Researcher: The target is a protein-tyrosine-phosphatase from Actinomycetota, with this sequence: MNTLPTVCFLCTGNAARSVMARAMFAQRSDGYRAIGAGTLVLEGLPMSHRTRTAMAAHGLTDPDHRSRQFGIDHVDVDLVVAMEPAHIAWIRRNYPTVSWRTATFPRLVRDLPTPDAGDLGTRLASMGLAKIEVGDWEEVVDPASGDQIDFDNCAATLDRLVDKLVERLGPGPV

The starting minibinder is: NELEDAIERFRRRVLLLADYIKDIAEHAASSGSLEMEAAAGAEKLARDLVKELEEIQRMARRQ

Backbone model:
């Protein structure tokens, strides 16, 4: 019995970028399960007002969200969508067996082969993600320590990236 | 080393809590009331940081 492939959105704190991206993706995709995690997390952190306000401007809420650390229970996800080069480095160091299916959001929307190239695993394997050099252009800027406008701008960036990712991924297996 | 890594992780987590408290405070100032769920979250995180510092102290004593 097949289950839906899982996409894990990964940022530092699982408090802004990965939270917003997960919610947007889950709203726009039926073929994938969406979860979020962080690399350096205060476990159980409720969503900040700045994040809630930015999400609400896009018609989204997630009142049950609590920050979660990326850990052993995430190693079997089908794709990890990271927000910056430091997250790639963190995965390569701490969970190297996941690195071949971990890429930054900007890299995925640019380079993920379309569904005509095969199933998701084959398409990801073709990208050389465990060893590819990760560039500074691959950043979704962290709004933390900023003001509401920084969170709103981050949400706008993620809104565009999620649309492109959904298109690149295709409808999924069912 | 392991102790230095633990101290740096702790320092970064304290800064994250400080930013979260800033968010709580700014919202309370603008709305006129404290959001109790957010305050409870901050309290839990502060307690977790105390435990983390206690572990760092134990690590330092083992050297």
């Amino acid at each position: 019995m097949n289950t839906l492939p899982t996409v894990c959105f990964l940022c530092t704190g699982n408090a802004a970028r990965s939270v917003m991206a997960r919610a947007m993706f889950a709203q726009r995709s039926d073929g994938y399960r969406a979860i979020g995690a962080g690399t350096l997390v205060l476990e159980g952190l409720p969503m900040s007002h700045r994040t809630r306000t930015a999400m609400a401007a896009h018609g989204l809420t997630d009142p049950d969200h609590r920050s979660r650390q990326f850990g052993i229970d995430h190693v079997d996800v089908d794709l990890v969508v990271a927000m910056e080069p430091a997250h790639i480095a963190w995965i390569r160091r701490n969970y190297p067996t996941v690195s071949w299916r971990t890429a930054t959001f900007p890299r995925l929307v640019r380079d993920l082969p379309t569904p005509d190239a095969g199933d998701l695993g084959t398409r990801l394997a073709s990208m050389g993600l465990a060893k590819i050099e990760v560039g500074d252009w691959e950043e979704v800027v962290d709004p933390a320590s900023g003001d509401q406008i920084d969170f709103d701008n981050c949400a706008a960036t993620l809104d565009r990236l999620v649309d492109k990712l959904v298109e690149r991924l295709g409808p999924g297996p069912v | 080393n392991e102790l230095e890594d633990a101290i740096e992780r702790f320092r970064r987590r304290v800064l994250l809590l400080a930013d979260y408290i800033k968010d709580i405070a700014e919202h309370a100032a603008s709305s006129g009331s404290l959001e109790m769920e957010a305050a409870a979250g901050a309290e839990k995180l502060a307690r977790d940081l105390v435990k983390e510092l206690e572990e760092i102290q134990r690590m330092a004593r083992r050297q």

Modeller: Every structure and binding effect discussed here is computed, not measured.

Researcher: The first mutant is E35→D. Binder E35 sits in a loop and forms a salt bridge with target R52. What does shortening it do?

Modeller: The mutant is predicted to bind better and becomes the incumbent, our best design so far. D35 keeps the bridge and adds a hydrogen bond to target H49, while binder H27 loses its own bond to that histidine. The shorter side chain probably places its carboxylate within reach of both partners.

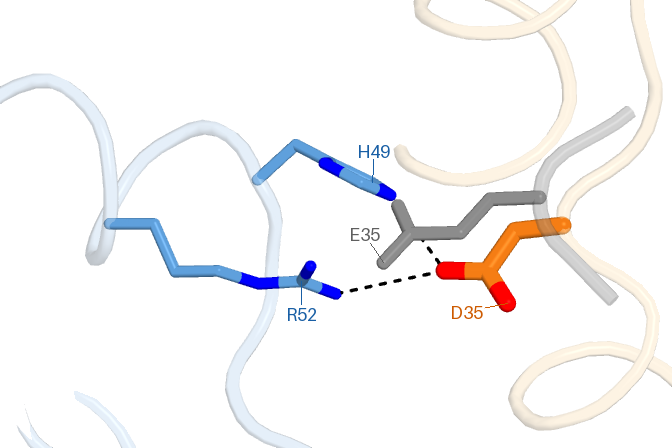
E35→D beside target H49 and R52, with the old side chain gray, the new one orange and target residues blue. Here and below, any dashes link polar atoms that lie close in one sampled model; only those that persist from model to model count as bonds in the text.

Researcher: What about D35→Q, a longer, neutral amide in place of the acid that contacts target H49 and R52?

Modeller: Predicted binding is far worse, so D35 stays. No reliable bound arrangement emerges, leaving no contacts to read. Combining extra length with loss of charge may be the trouble.

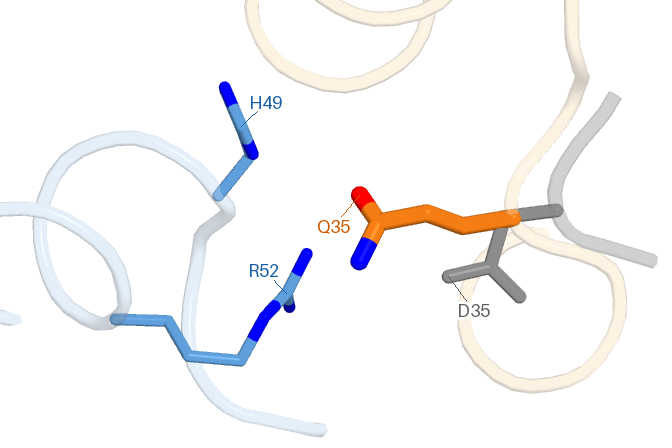
D35→Q, shown with target H49 and R52.

Researcher: In helix 1, binder D19 engages target R50 through a salt bridge and its own backbone, and hydrogen-bonds to the backbone of target S145. How does D19→G fare?

Modeller: It is predicted to bind far worse and is dropped. Its placement on the target is uncertain. Glycine removes the carboxylate and tends to loosen helices, and either could contribute.

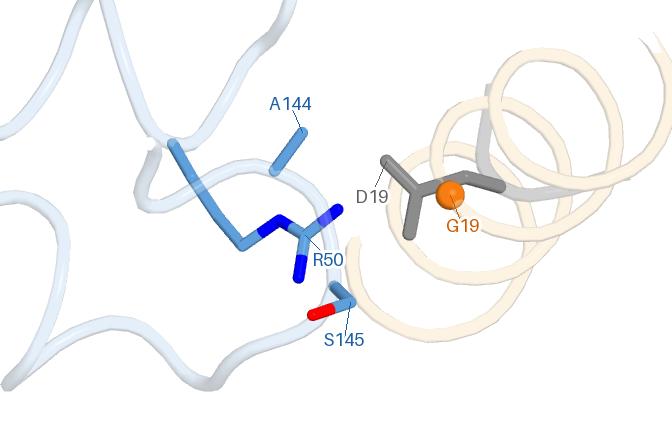
D19→G near target R50, A144 and S145.

Researcher: Binder R13, also in helix 1, lies against target L40 and L42 and hydrogen-bonds to the backbone of V41 between them. What happens with R13→W?

Modeller: Binding is expected to be worse, so we keep arginine. Tryptophan still meets both leucines, but the hydrogen bond goes, and binder L16 loses contact with them. The bulky ring seems to displace its neighbour from the patch.

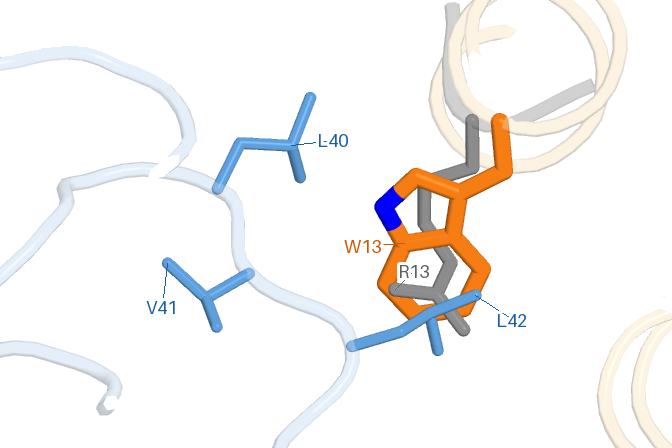
R13→W with target L40, V41 and L42.

Researcher: Further along helix 1, binder H27 rests against target H49. And H27→Q?

Modeller: That mutant is predicted to bind worse, and H27 remains. Glutamine still touches H49, but binder L16 parts from target L42, and target P46 loses its backbone hydrogen bond with binder Y20 and its contact with binder E37. The histidine ring may help seat the binder as a whole.

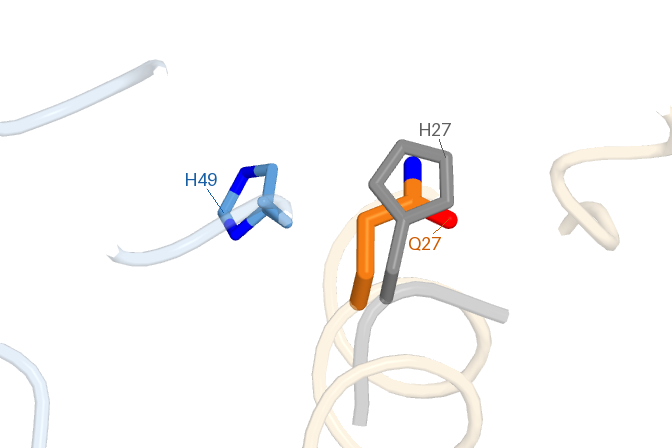
H27→Q next to target H49.

Researcher: Binder L16 faces target L40 and L42 from helix 1, touching both. What does L16→M give?

Modeller: Far better predicted binding, making this the new incumbent. Methionine touches the same leucines, so the contacts alone don't explain the gain. Its flexible, unbranched chain may fit that hydrophobic surface more closely.

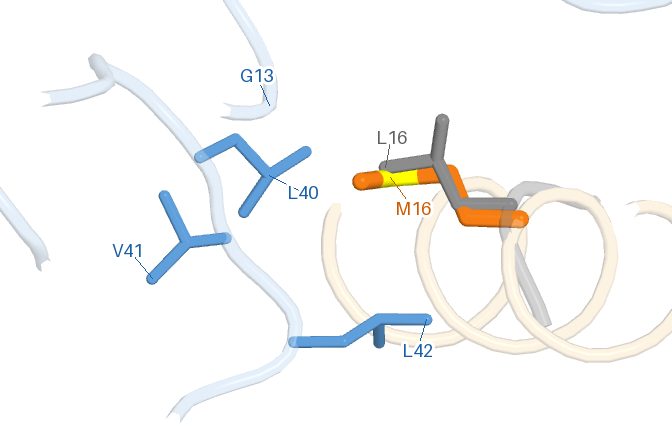
L16→M among target G13, L40, V41 and L42.

Researcher: Binder D23, in helix 1, nestles against target S48, H49 and R50, hydrogen-bonds to the backbone of the latter two and forms a salt bridge with R50. What about D23→Q?

Modeller: It is predicted to bind far worse, and the incumbent stands. Glutamine hydrogen-bonds to target S48 and the R50 backbone, but loses the bridge and the H49 contacts. Nearby pairings shift too: binder E26 gains a bridge to target R50, while binder K22 loses its bridge to target D147. This target segment probably suits a short acid that can meet backbone and arginine together.

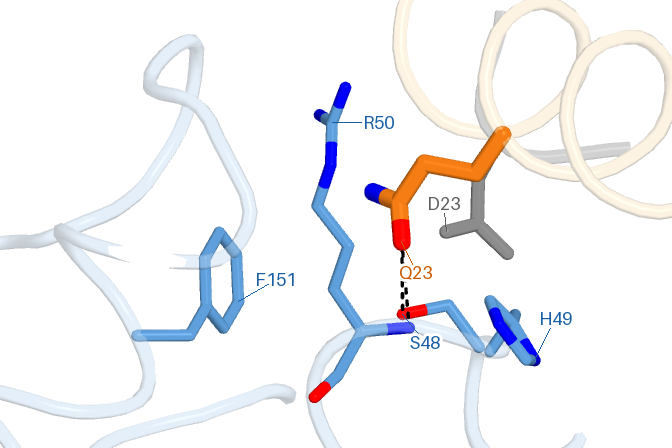
D23→Q with target S48, H49, R50 and F151.

Researcher: And D23→L, putting a hydrophobic side chain where aspartate meets target S48, H49 and R50?

Modeller: Modelled binding is far worse, so leucine is rejected. There is no dependable structure for the complex. Leucine branches like aspartate, but its side chain cannot hydrogen-bond or pair with a charge, which suggests shape alone is insufficient.

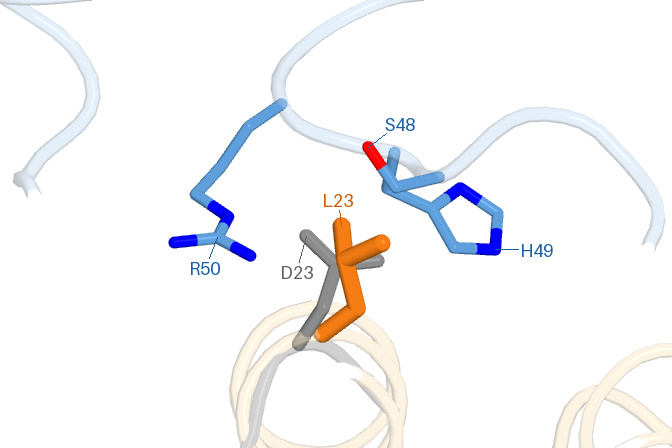
D23→L overlaid on the incumbent's pose, beside target S48, H49 and R50.

Researcher: Back at binder D19, with its salt bridge and backbone hydrogen bond to target R50, how does D19→I compare with the incumbent?

Modeller: The prediction is worse binding, so aspartate stays. Isoleucine only grazes target R50 and A144, though binder L17 now reaches target L42. Together with the glycine result, this points to the acid's pairing with R50 as the useful feature.

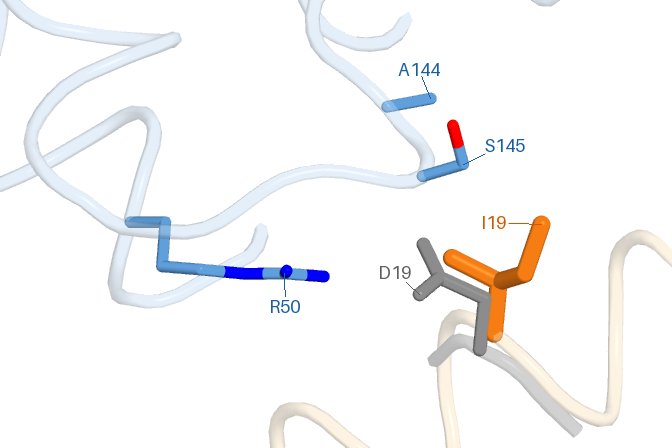
D19→I alongside target R50, A144 and S145.

Researcher: R13→I replaces the binder arginine that covers target L40 and L42 and bonds to the V41 backbone. What follows?

Modeller: The mutant is expected to bind far worse and is set aside. It cannot be placed on the target with confidence. Isoleucine is hydrophobic, but lacks arginine's reach and hydrogen-bond donors. As with tryptophan, a nonpolar surface seems a poor substitute for the bond to V41.

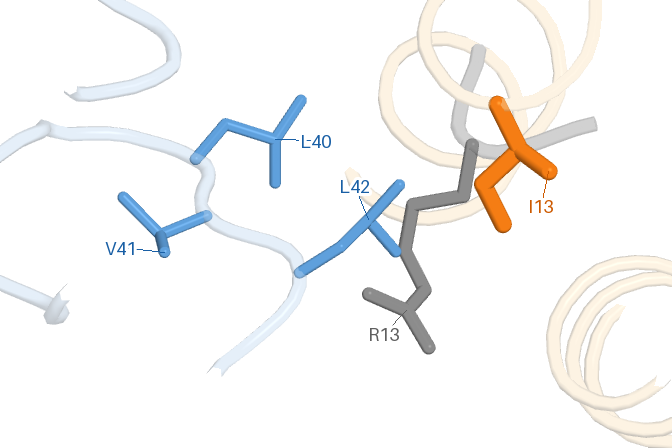
R13→I near target L40, V41 and L42.

Researcher: Its helix 1 neighbour, binder R12, leans on target L40. What does R12→Q do?

Modeller: Predicted binding is about the same, and the incumbent keeps R12. Glutamine also leans on L40, so this contact probably needs little from the positive charge.

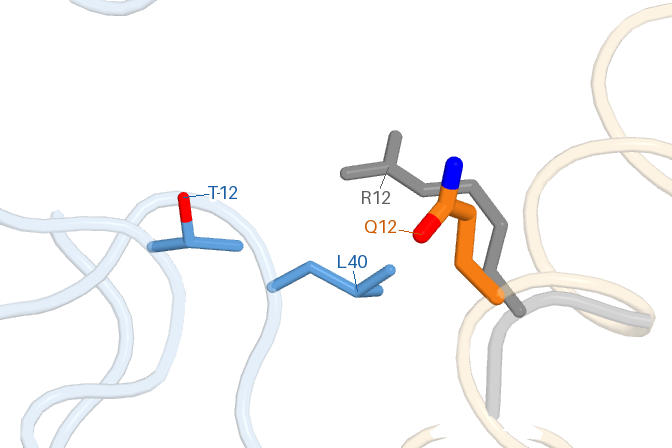
R12→Q with target T12 and L40.

Researcher: What about D23→Y, an aromatic ring in place of the binder acid that engages target S48, H49 and R50?

Modeller: It is predicted to bind far worse, so D23 is retained. No trustworthy pose results. Tyrosine is uncharged and much larger, and like glutamine and leucine it presumably cannot reproduce the compact carboxylate's network.

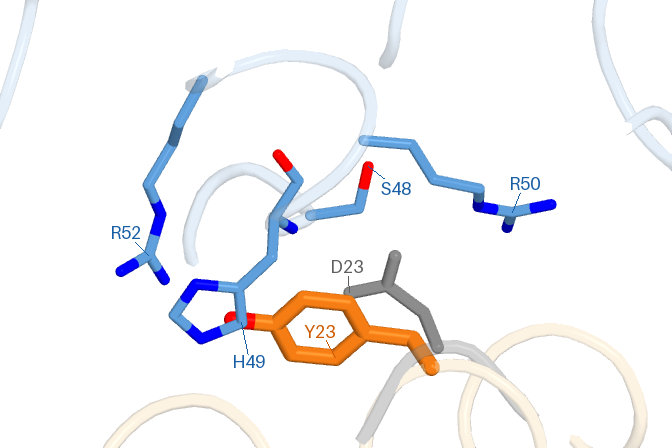
D23→Y overlaid on the incumbent's pose, with target S48, H49, R50 and R52.

Researcher: In helix 2, binder A42 just brushes target L45. How does A42→W turn out?

Modeller: Computed binding is essentially unchanged, and alanine stays. Tryptophan finds no consistent contact with the target, so its bulk may point away from the interface. Elsewhere, binder Y20 trades its hydrogen bond to target P46 for packing, while binder D19 loses its backbone bond to target R50 and binder K22 its bridge to target D147, with no clear net effect.

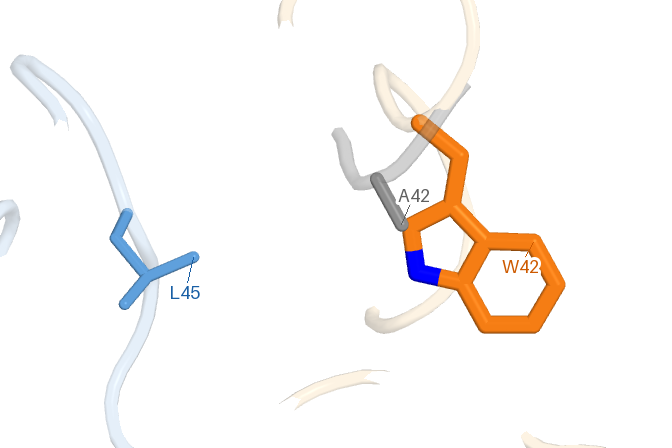
A42→W, shown with target L45.

Researcher: Binder M16 sits against target L40 and L42. What happens with M16→W?

Modeller: Far worse binding is predicted, so methionine is kept. Tryptophan leaves the leucines for target G13, A15 and A144, and binder K22 gains a hydrogen bond to the backbone of target G146. The ring is probably too large for the spot that leucine and methionine occupy, and its new contacts apparently don't compensate.

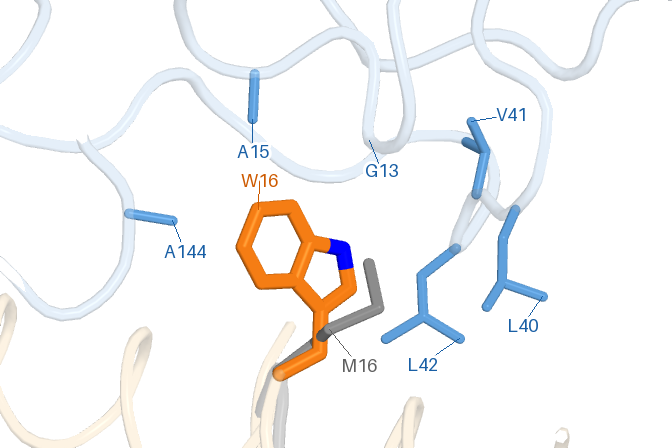
M16→W among target G13, A15, L40, V41, L42 and A144.

Researcher: The binder's own L45, in helix 2, contacts target L42 and target L45. What does the mutation L45→S do?

Modeller: This mutant is predicted to bind far better and takes over as incumbent. Serine hardly reaches either leucine, but other contacts appear: binder L17 meets target L42, binder Y20 settles against target P46, and binder K44 hydrogen-bonds to the backbone of target E43. A smaller side chain may let both helices fit more closely around this target loop.

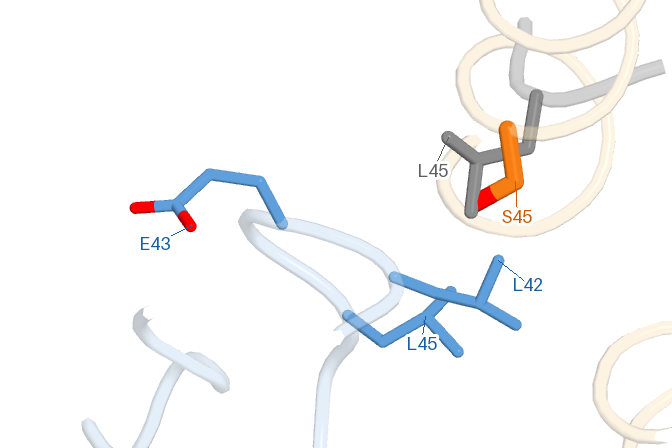
Binder L45→S beside target L42, E43 and L45.

Researcher: In the binder's loop, D35 still hydrogen-bonds to target H49 and pairs with target R52. What about D35→T?

Modeller: It is predicted to bind about equally well, so D35 remains. Threonine hydrogen-bonds to H49 and rests against it. The bridge from position 35 is gone, but binder E37 picks up target R52, and binder D23 gains a hydrogen bond to target H49. Given the glutamate and glutamine results, a short side chain that bonds to H49 seems the common thread, with charge perhaps dispensable when another acid serves R52.

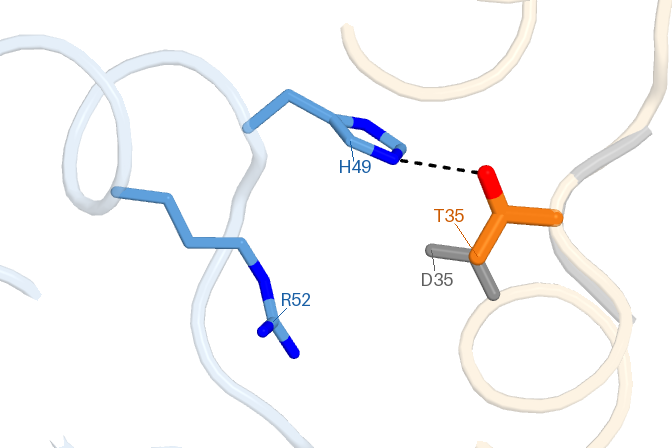
D35→T with target H49 and R52.

Researcher: Which design comes out best overall?

Modeller: The one carrying E35→D, L16→M and L45→S, which is predicted to bind far better than the start and has a confidently modelled interface. Its sequence is: NELEDAIERFRRRVLMLADYIKDIAEHAASSGSLDMEAAAGAEKSARDLVKELEEIQRMARRQ

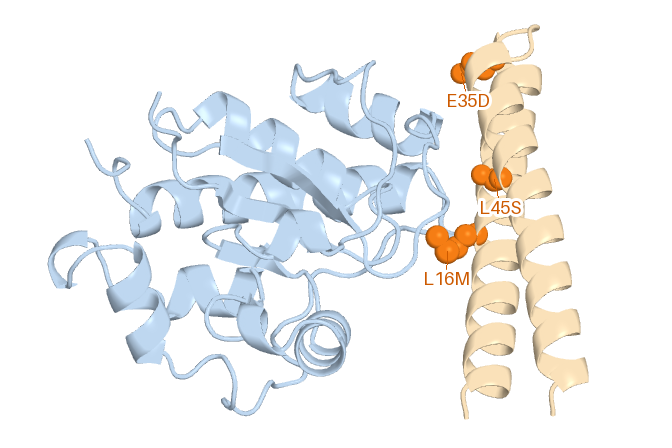
The whole final complex, with the target pale blue, the binder pale orange and side chains that differ from the start as orange spheres.

Researcher: So what does this target want from a binder?

Modeller: At the hydrophobic loop around target L40 and L42, the predictions favor a flexible methionine at binder position 16 and an arginine at 13 that also bonds to the target backbone. Binder Y20 lies across target L45, P46 and S48, though no mutant tests it. At binder position 45, small serine is preferred to leucine, apparently because it lets other residues close in.

Around target H49, R50 and R52, they favor aspartates at binder positions 19 and 23, histidine over glutamine at 27, and a short hydrogen-bonding residue, aspartate or threonine, at 35. Binder positions 12 and 42 tolerate the substitutions tried, without predicted gain.

The predictions argue against removing the acid at 19 or 23, putting tryptophan at 13 or 16, and using isoleucine at 13 or glutamine at 35.